User: The target is a heme NO-binding domain-containing protein from Cysteiniphilum: MKGLIFTSLCGFVEEKFGLIYWDKLITETAPGSEGIYTASKTYDDAEIFSYIDYISKDKNIPVPDLLQNFGKYLFSELYDFHKTLMKNYNLFDDFIMAINDVIHFEVRKLWDNTVLPTLEAKHVDDRKIEILYRSERKLCFLAIGLIEGAAKEYNVTVKIKHPCCMHQGKDHCLIEIYKHML

The starting design is a 66-residue minibinder: SLKKYANEIYIAPMFYEILHGDDFDEVFVKALENAFSLDSLREILAEAEEELKPGLREAIERLERQ

In silico complex, binder last:
Amino acid sequence: MKGLIFTSLCGFVEEKFGLIYWDKLITETAPGSEGIYTASKTYDDAEIFSYIDYISKDKNIPVPDLLQNFGKYLFSELYDFHKTLMKNYNLFDDFIMAINDVIHFEVRKLWDNTVLPTLEAKHVDDRKIEILYRSERKLCFLAIGLIEGAAKEYNVTVKIKHPCCMHQGKDHCLIEIYKHML
Amino acid sequence: SLKKYANEIYIAPMFYEILHGDDFDEVFVKALENAFSLDSLREILAEAEEELKPGLREAIERLERQ
């Protein structure tokens, strides 16, 4: 993962648990990076999962809830860091579908493996978007958080349903986004 | 516009990496090679945002070696 993801987690932890909690987290998990990240560099994914597991146990917060709350915070950080690029879009739906179109047309063609990770979105109707997510990482709650963060940035109220989940033995997640038009 | 689509090709792999764990830099470069001709990549590079430039240069270099 890019160092930006880790610095975003630091900010999230400081906002939720106070300024000194990050130092406790680094001391208790002893990461190879020593908790020092450069936004553009790549770091071992194991460090972020170690942090999430420690926080979950220490704060008695279920991992799904922690990941979803972090995903919402993370989207705001990514949006602000890449603000010039993110200003390409004025509407939530246009943003979601642009990401889907790139993944479908440009990213999935690069590998000849039909069992590869899936991230696909489609309009069901004017108010409903469906997302199909399949990955060995099983980060559906982080994905839901990112969607909620996107809805917040684009000023859209959403209700998210998760009727099909890989953590419940399914071969994929189905994420349903219901837009509440005001 | 070519520049607007190149920006989308940067944004989408960023979320793809977070959720799937693939190498962002490699996914971005390969997506650029798939989406654009060599001449289009050179045109995009001339006006690109700084965060896209390393991947654009790498995609151009790969296509020049073909």

How does it sit?

Expert: Its first helix lies along a largely hydrophobic surface, with Phe15 against the target's Phe75, Leu78, Phe95, Ile99 and Leu146. The second helix meets the target's Glu106 and Leu110, and the fourth reaches its His82 and Leu85. All structures and binding outcomes here are computed, not measured.

User: What happens to the binder with phenylalanine in place of Tyr5, arginine for Tyr16, valine for Ile18 and leucine for Phe24?

Expert: This mutant comes out far behind in the prediction, with no reliable pose. Position 5 loses the hydroxyl that bonds to the target's Glu106, and arginine brings charge where Tyr16 meets the target's Ile103 and Val107. Either could hurt.

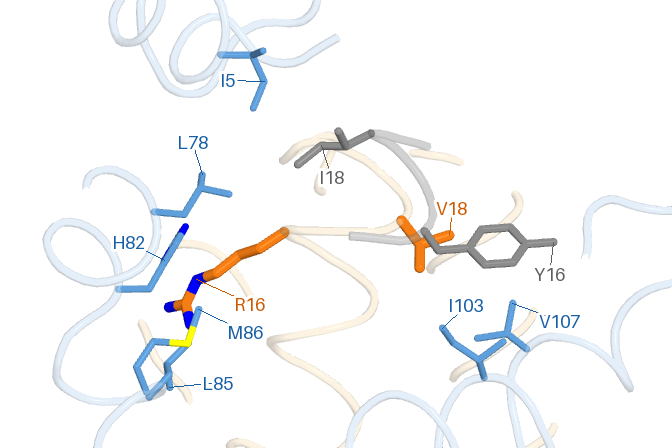
Valine for Ile18 and arginine for Tyr16, overlaid on the parent pose with Ile5, Ile103 and Val107, showing old side chains gray, new ones orange and target residues blue. Dashes in these pictures mark polar contacts in a single prediction; a bond that most other predictions lack is treated as absent in the text.

User: And methionine in place of Tyr10, tryptophan for Ala12, histidine for Lys30 and aspartate for Glu51?

Expert: It also falls far behind, and its placement is uncertain. Ala12 sits against the target's Ile99 and Val102, where tryptophan may be too bulky. The shorter aspartate might also miss Glu51's hydrogen bond to the target's His82.

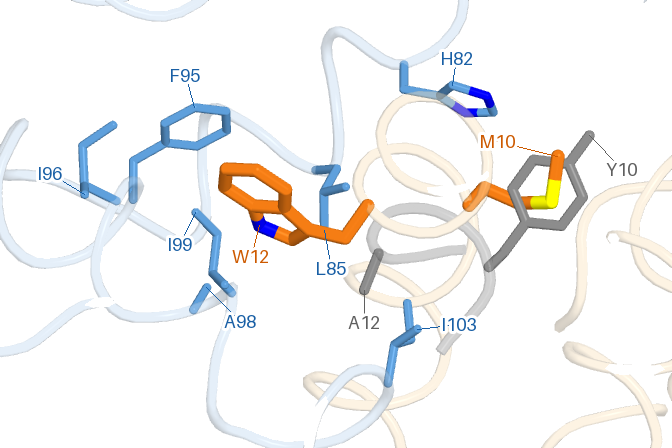
Tryptophan for Ala12 and methionine for Tyr10, with target His82, Leu85 and Ile99.

User: What about aspartate in place of Asn7, arginine for Glu8, glutamate for Tyr10 and leucine for Ala31?

Expert: The prediction puts it far behind, without a dependable pose. Tyr10's ring lies against the target's His82 and Leu85, a surface glutamate would probably cover poorly.

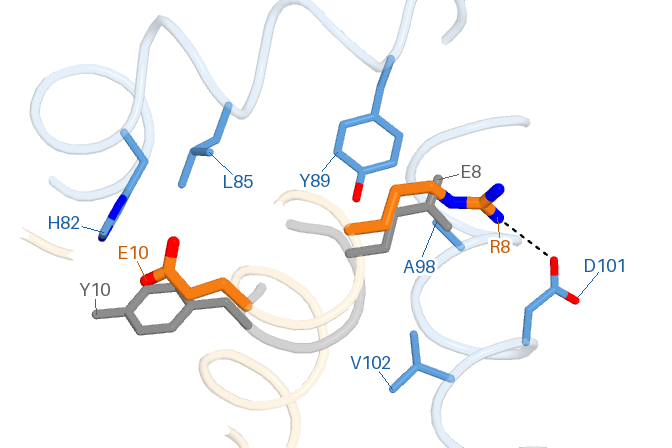
Arginine for Glu8 and glutamate for Tyr10, with target His82, Leu85 and Tyr89.

User: Aspartate in place of Asn7, glutamine for His20, serine for Gly21 and threonine for Val27?

Expert: Far behind again, with no trustworthy model of the complex. His20 fits against the target's Pro117, Thr118 and Tyr133 and bonds to its Ser135, which glutamine may not reproduce. Threonine also adds polarity beside the target's Val107 and Trp111.

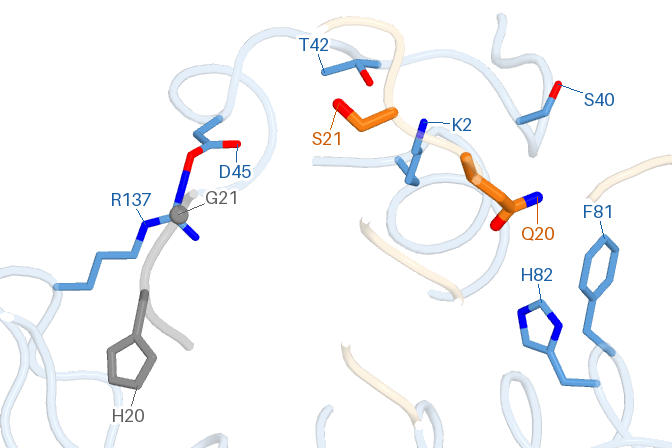
Glutamine for His20 and serine for Gly21, overlaid on the parent pose with target Asp45 and Arg137.

User: Arginine in place of Lys4, phenylalanine for Tyr16, glutamate for Asp22 and valine for Leu52?

Expert: This comes out far ahead in the prediction and becomes the parent sequence. Arg4 bonds to the backbone of the target's Asn88, a residue lysine only grazed. Phe16 keeps the target's Ile103 and Val107 and adds Trp111 and Pro117, perhaps fitting this nonpolar patch better without a hydroxyl. Glu22, in a loop, now reaches that tryptophan, while Val52 stays on the target's Leu85. No single mutation can take the credit.

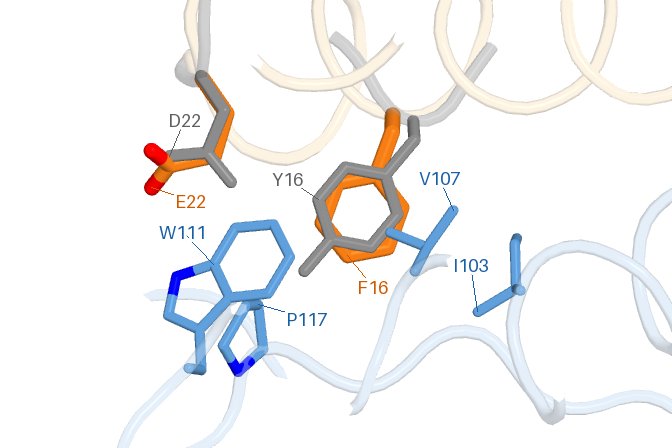
Phenylalanine for Tyr16 and glutamate for Asp22, with target Ile103, Val107, Trp111 and Pro117.

User: From there, phenylalanine in place of Tyr5, glutamine for Ala12, arginine for Lys30 and valine for Ala35?

Expert: The mutant trails the new parent sequence by a wide margin. Phe5 loses steady contact with the target's Glu106, and Val35 only brushes it. Gln12 bonds to the backbone of the target's Ala98 but leaves its Ile99 and Val102, suggesting the longer side chain displaces the first helix.

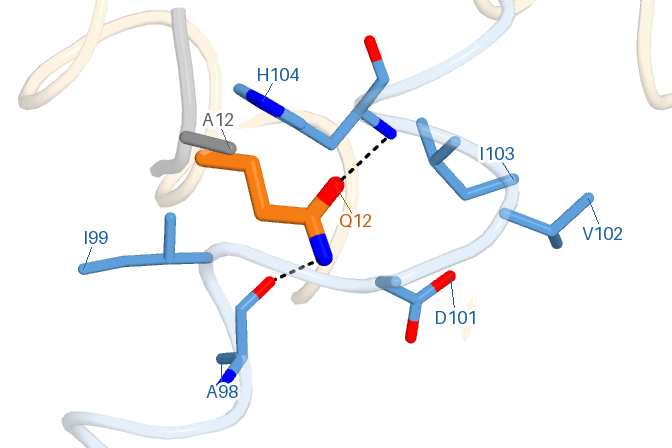
Glutamine for Ala12, with target Ala98, Ile99, Asp101 and Val102.

User: Phenylalanine in place of Ile9, asparagine for Tyr10, leucine for Phe16 and lysine for Glu17?

Expert: It lands far behind, and no clear pose emerges. These first-helix mutations remove two contacting rings and may crowd Ile9's place against the target's Val102 and Glu106.

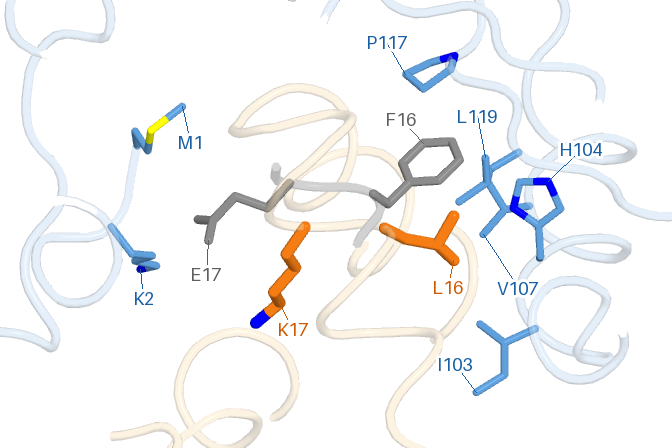
Leucine for Phe16 and lysine for Glu17, with target Lys2, Ile103 and Val107.

User: Leucine in place of Tyr5, lysine for Ile9, isoleucine for Glu51 and alanine for Val52?

Expert: That drops far behind, with an unreliable pose. Neither leucine nor isoleucine can supply the old side-chain hydrogen bonds to the target's Glu106 and His82, which may contribute.

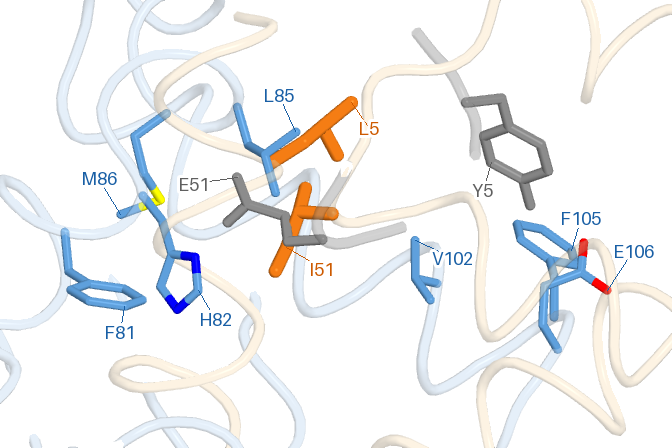
Isoleucine for Glu51 and leucine for Tyr5, overlaid on the parent pose with target His82, Leu85 and Glu106.

User: Glutamate in place of Phe16, glutamine for Asp25, phenylalanine for Lys30 and histidine for Glu51?

Expert: The prediction leaves it far behind and cannot place it confidently. Burying glutamate in Phe16's nonpolar patch is probably costly, and neutral glutamine cannot keep Asp25's salt bridge to the target's Lys2.

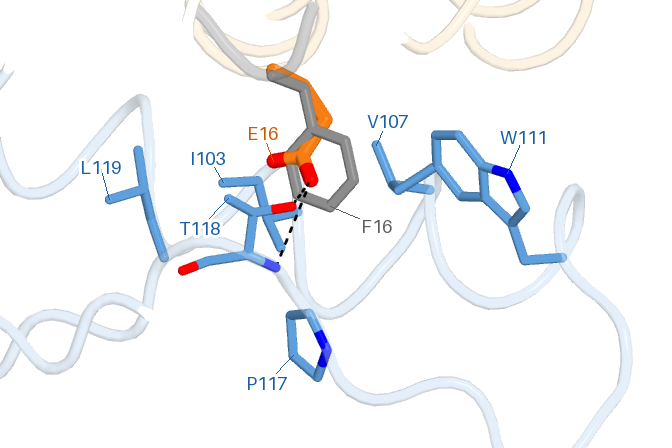
Glutamate for Phe16, with target Ile103, Val107, Trp111 and Pro117.

User: Lysine in place of Arg4, aspartate for Asn7, tyrosine for Phe16 and aspartate for Glu22?

Expert: It comes out behind. Asp7 gains a hydrogen bond to the target's Asn88, but Lys4 loses the one to that residue's backbone. Tyr16 gives up the target's Trp111 and Pro117, while Asp22 still touches the tryptophan. This points toward arginine at 4 or phenylalanine at 16 being useful, without separating them.

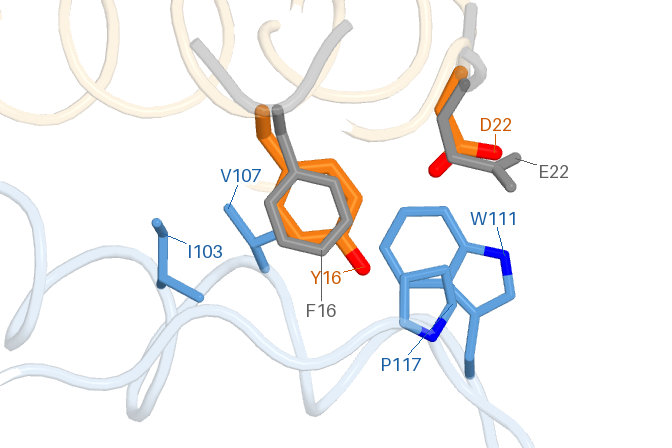
Tyrosine for Phe16 and aspartate for Glu22, with target Val107, Trp111 and Pro117.

User: Aspartate in place of Glu8, glutamine for Phe15, isoleucine for Glu17 and tyrosine for Glu49?

Expert: This one ends up far behind, its pose in doubt. Polar glutamine seems a poor filler for Phe15's pocket, lined by the target's Phe75, Phe95 and Leu146.

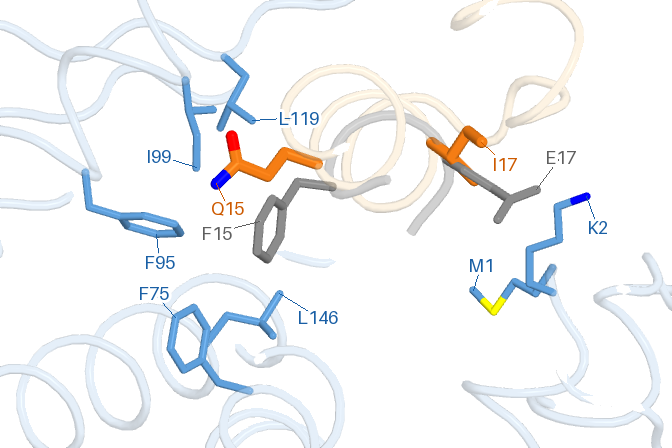
Glutamine for Phe15 and isoleucine for Glu17, overlaid on the parent pose with target Met1, Phe75 and Phe95.

User: Tyrosine in place of Ile18, histidine for Gly21, glycine for Asn34 and asparagine for Ala35?

Expert: It is far behind in the prediction, with no convincing pose. Tyrosine may overfill Ile18's spot by the target's Ile5 and Leu142. Glycine could loosen the second helix and removes the side chain that bonds to the target's Glu106 and Phe105 backbone.

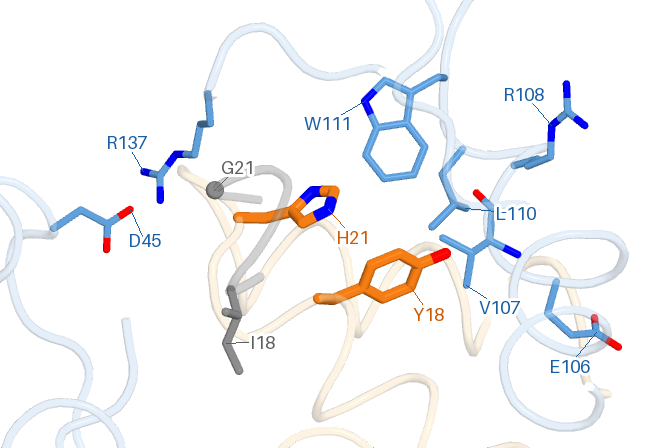
Tyrosine for Ile18 and histidine for Gly21, overlaid on the parent pose with target Asp45, Trp111 and Arg137.

User: Aspartate in place of Asn7, valine for Pro13, arginine for Lys30 and arginine for Glu61?

Expert: The prediction puts this ahead, making it the parent sequence. Asp7 stays on the target's Leu85 and adds a hydrogen bond to its Asn88. Val13 only skims the target's Val107, but removing proline may steady the first helix. Arg30 keeps the target's Leu110, and Arg61 makes no lasting contact. Asp7 and Arg30 also appear in losing mutants, so the source of the gain is unclear.

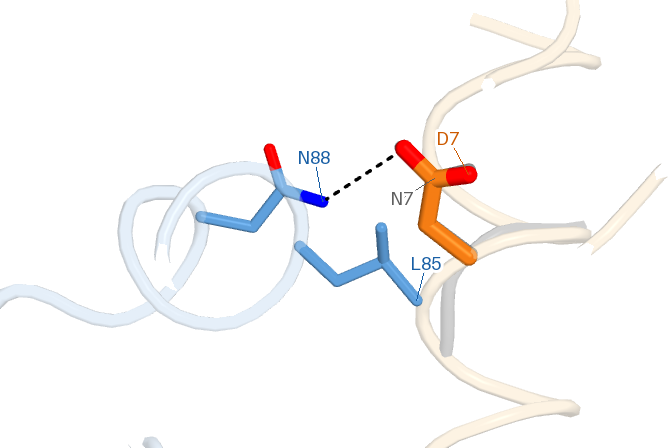
Aspartate for Asn7, with target Leu85 and Asn88.

User: Next, phenylalanine in place of Ala12, asparagine for Phe15, tryptophan for Phe24 and isoleucine for Glu51?

Expert: It falls far behind that parent sequence. Phe12 and Trp24 keep the old contacts, but Asn15 nearly empties the hydrophobic pocket, a likely cost. Ile51 trades the hydrogen bond to the target's His82 for contact with its Phe81.

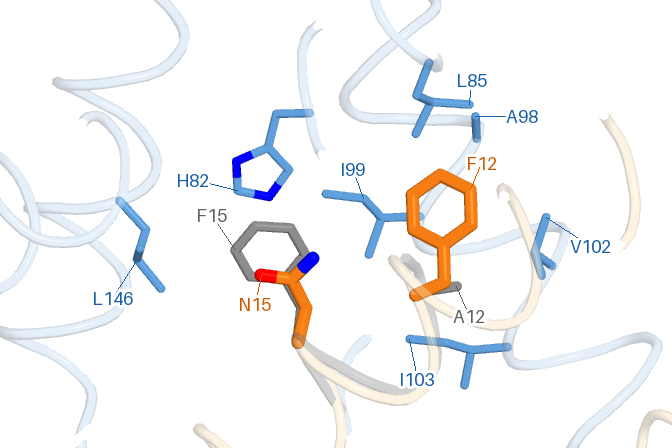
Asparagine for Phe15 and phenylalanine for Ala12, with target His82, Ile99, Val102 and Leu146.

User: Phenylalanine in place of Asp7, asparagine for Ile9, valine for Leu19 and tyrosine for Gly21?

Expert: This mutant comes out far behind, with no settled pose. Leu19 reaches the target's Leu119, Tyr133 and Ala143, where valine may fall short. Phe7 also cannot make aspartate's bond to the target's Asn88.

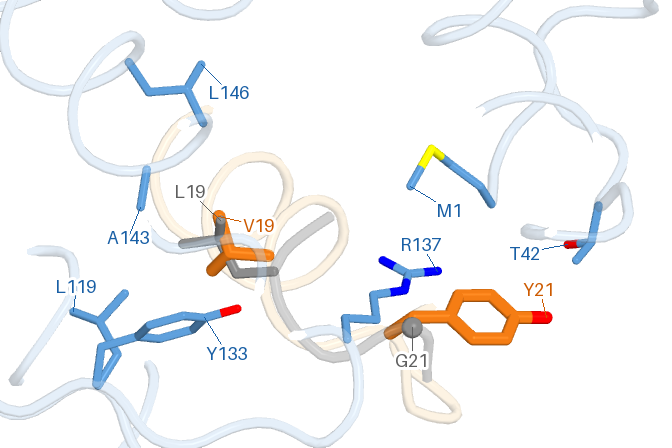
Valine for Leu19 and tyrosine for Gly21, with target Leu119, Tyr133 and Arg137.

User: Proline in place of Phe15, methionine for Ala31, serine for Asn34 and glycine for Ala35?

Expert: The predicted result is far behind. Of the target's pocket residues, Pro15 retains only Ile99, and it may distort the helix. Met31 adds the target's Leu110, but Ser34 loses asparagine's hydrogen bonds and Gly35 leaves the target's Glu106.

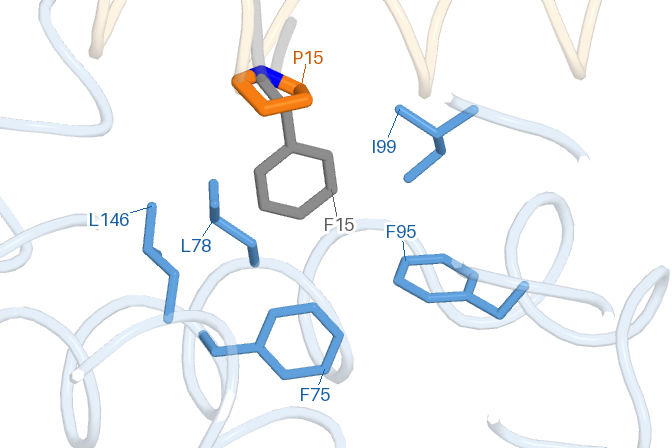
Proline for Phe15, with target Phe75, Phe95, Ile99 and Leu146.

User: Alanine in place of Arg4, phenylalanine for Tyr5, tryptophan for Tyr10 and leucine for Glu17?

Expert: It trails by a large margin. Ala4 and Phe5 lose their hydrogen bonds to the target's Asn88 and Glu106, and Trp10 shifts from its Leu85 to Phe81. Leucine removes Glu17's like charge near the target's Asp45, but the lost bonds, including those of the binder's Asn34, may matter more.

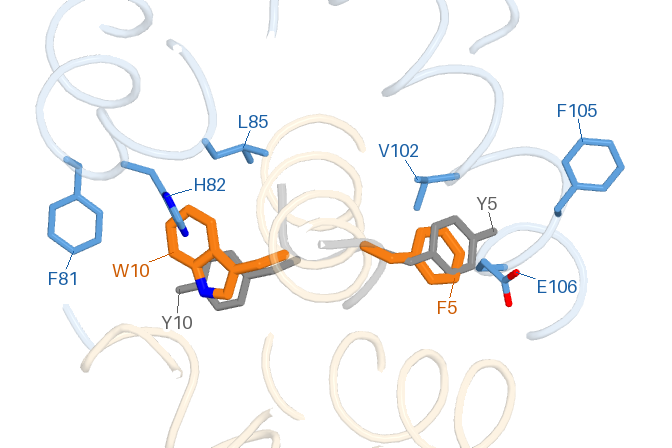
Tryptophan for Tyr10 and phenylalanine for Tyr5, with target Phe81, His82 and Glu106.

User: Phenylalanine in place of Tyr5, methionine for Phe15, valine for His20 and tyrosine for Ala35?

Expert: This comes out far behind too. Met15 stays in the pocket but misses the target's Leu78 and Leu146. Val20 loses the target's Thr118 and Tyr133, and both Phe5 and Tyr35 leave its Glu106. Keeping the pocket hydrophobic apparently cannot offset these losses.

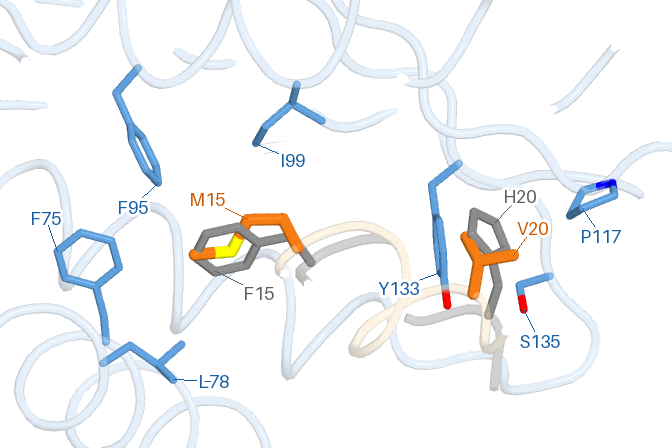
Valine for His20 and methionine for Phe15, with target Phe75, Leu78, Pro117 and Ser135.

User: Which design is best overall?

Expert: The parent sequence carrying Arg4, Asp7, Val13, Phe16, Glu22, Arg30, Val52 and Arg61, which is far ahead of the start and has a confidently predicted interface: SLKRYADEIYIAVMFFEILHGEDFDEVFVRALENAFSLDSLREILAEAEEEVKPGLREAIRRLERQ

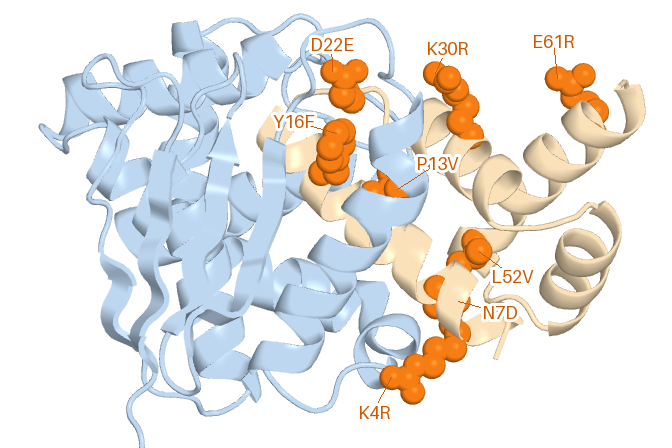
The final complex, with the target pale blue, the binder pale orange and side chains that differ from the start as orange spheres.

User: What does this target want from a binder?

Expert: The predictions favor an unbroken first helix with a nonpolar face: phenylalanine at 15 in the pocket around the target's Phe75 and Phe95, phenylalanine at 16 by its Trp111, and leucine at 19 by its Tyr133. Isoleucine at 9, tyrosine at 10 and a small alanine at 12 complete that face.

Around it, they favor polar partners: the binder's Arg4 and Asp7 for the target's Asn88, Tyr5 and Asn34 for its Glu106, His20 for its Ser135, Asp25 for its Lys2 and Glu51 for its His82.

They disfavor replacing Phe15, putting charge at 16, enlarging Ala12 and stripping away those hydrogen bonds. Because the mutations come in groups, each preference is an inference.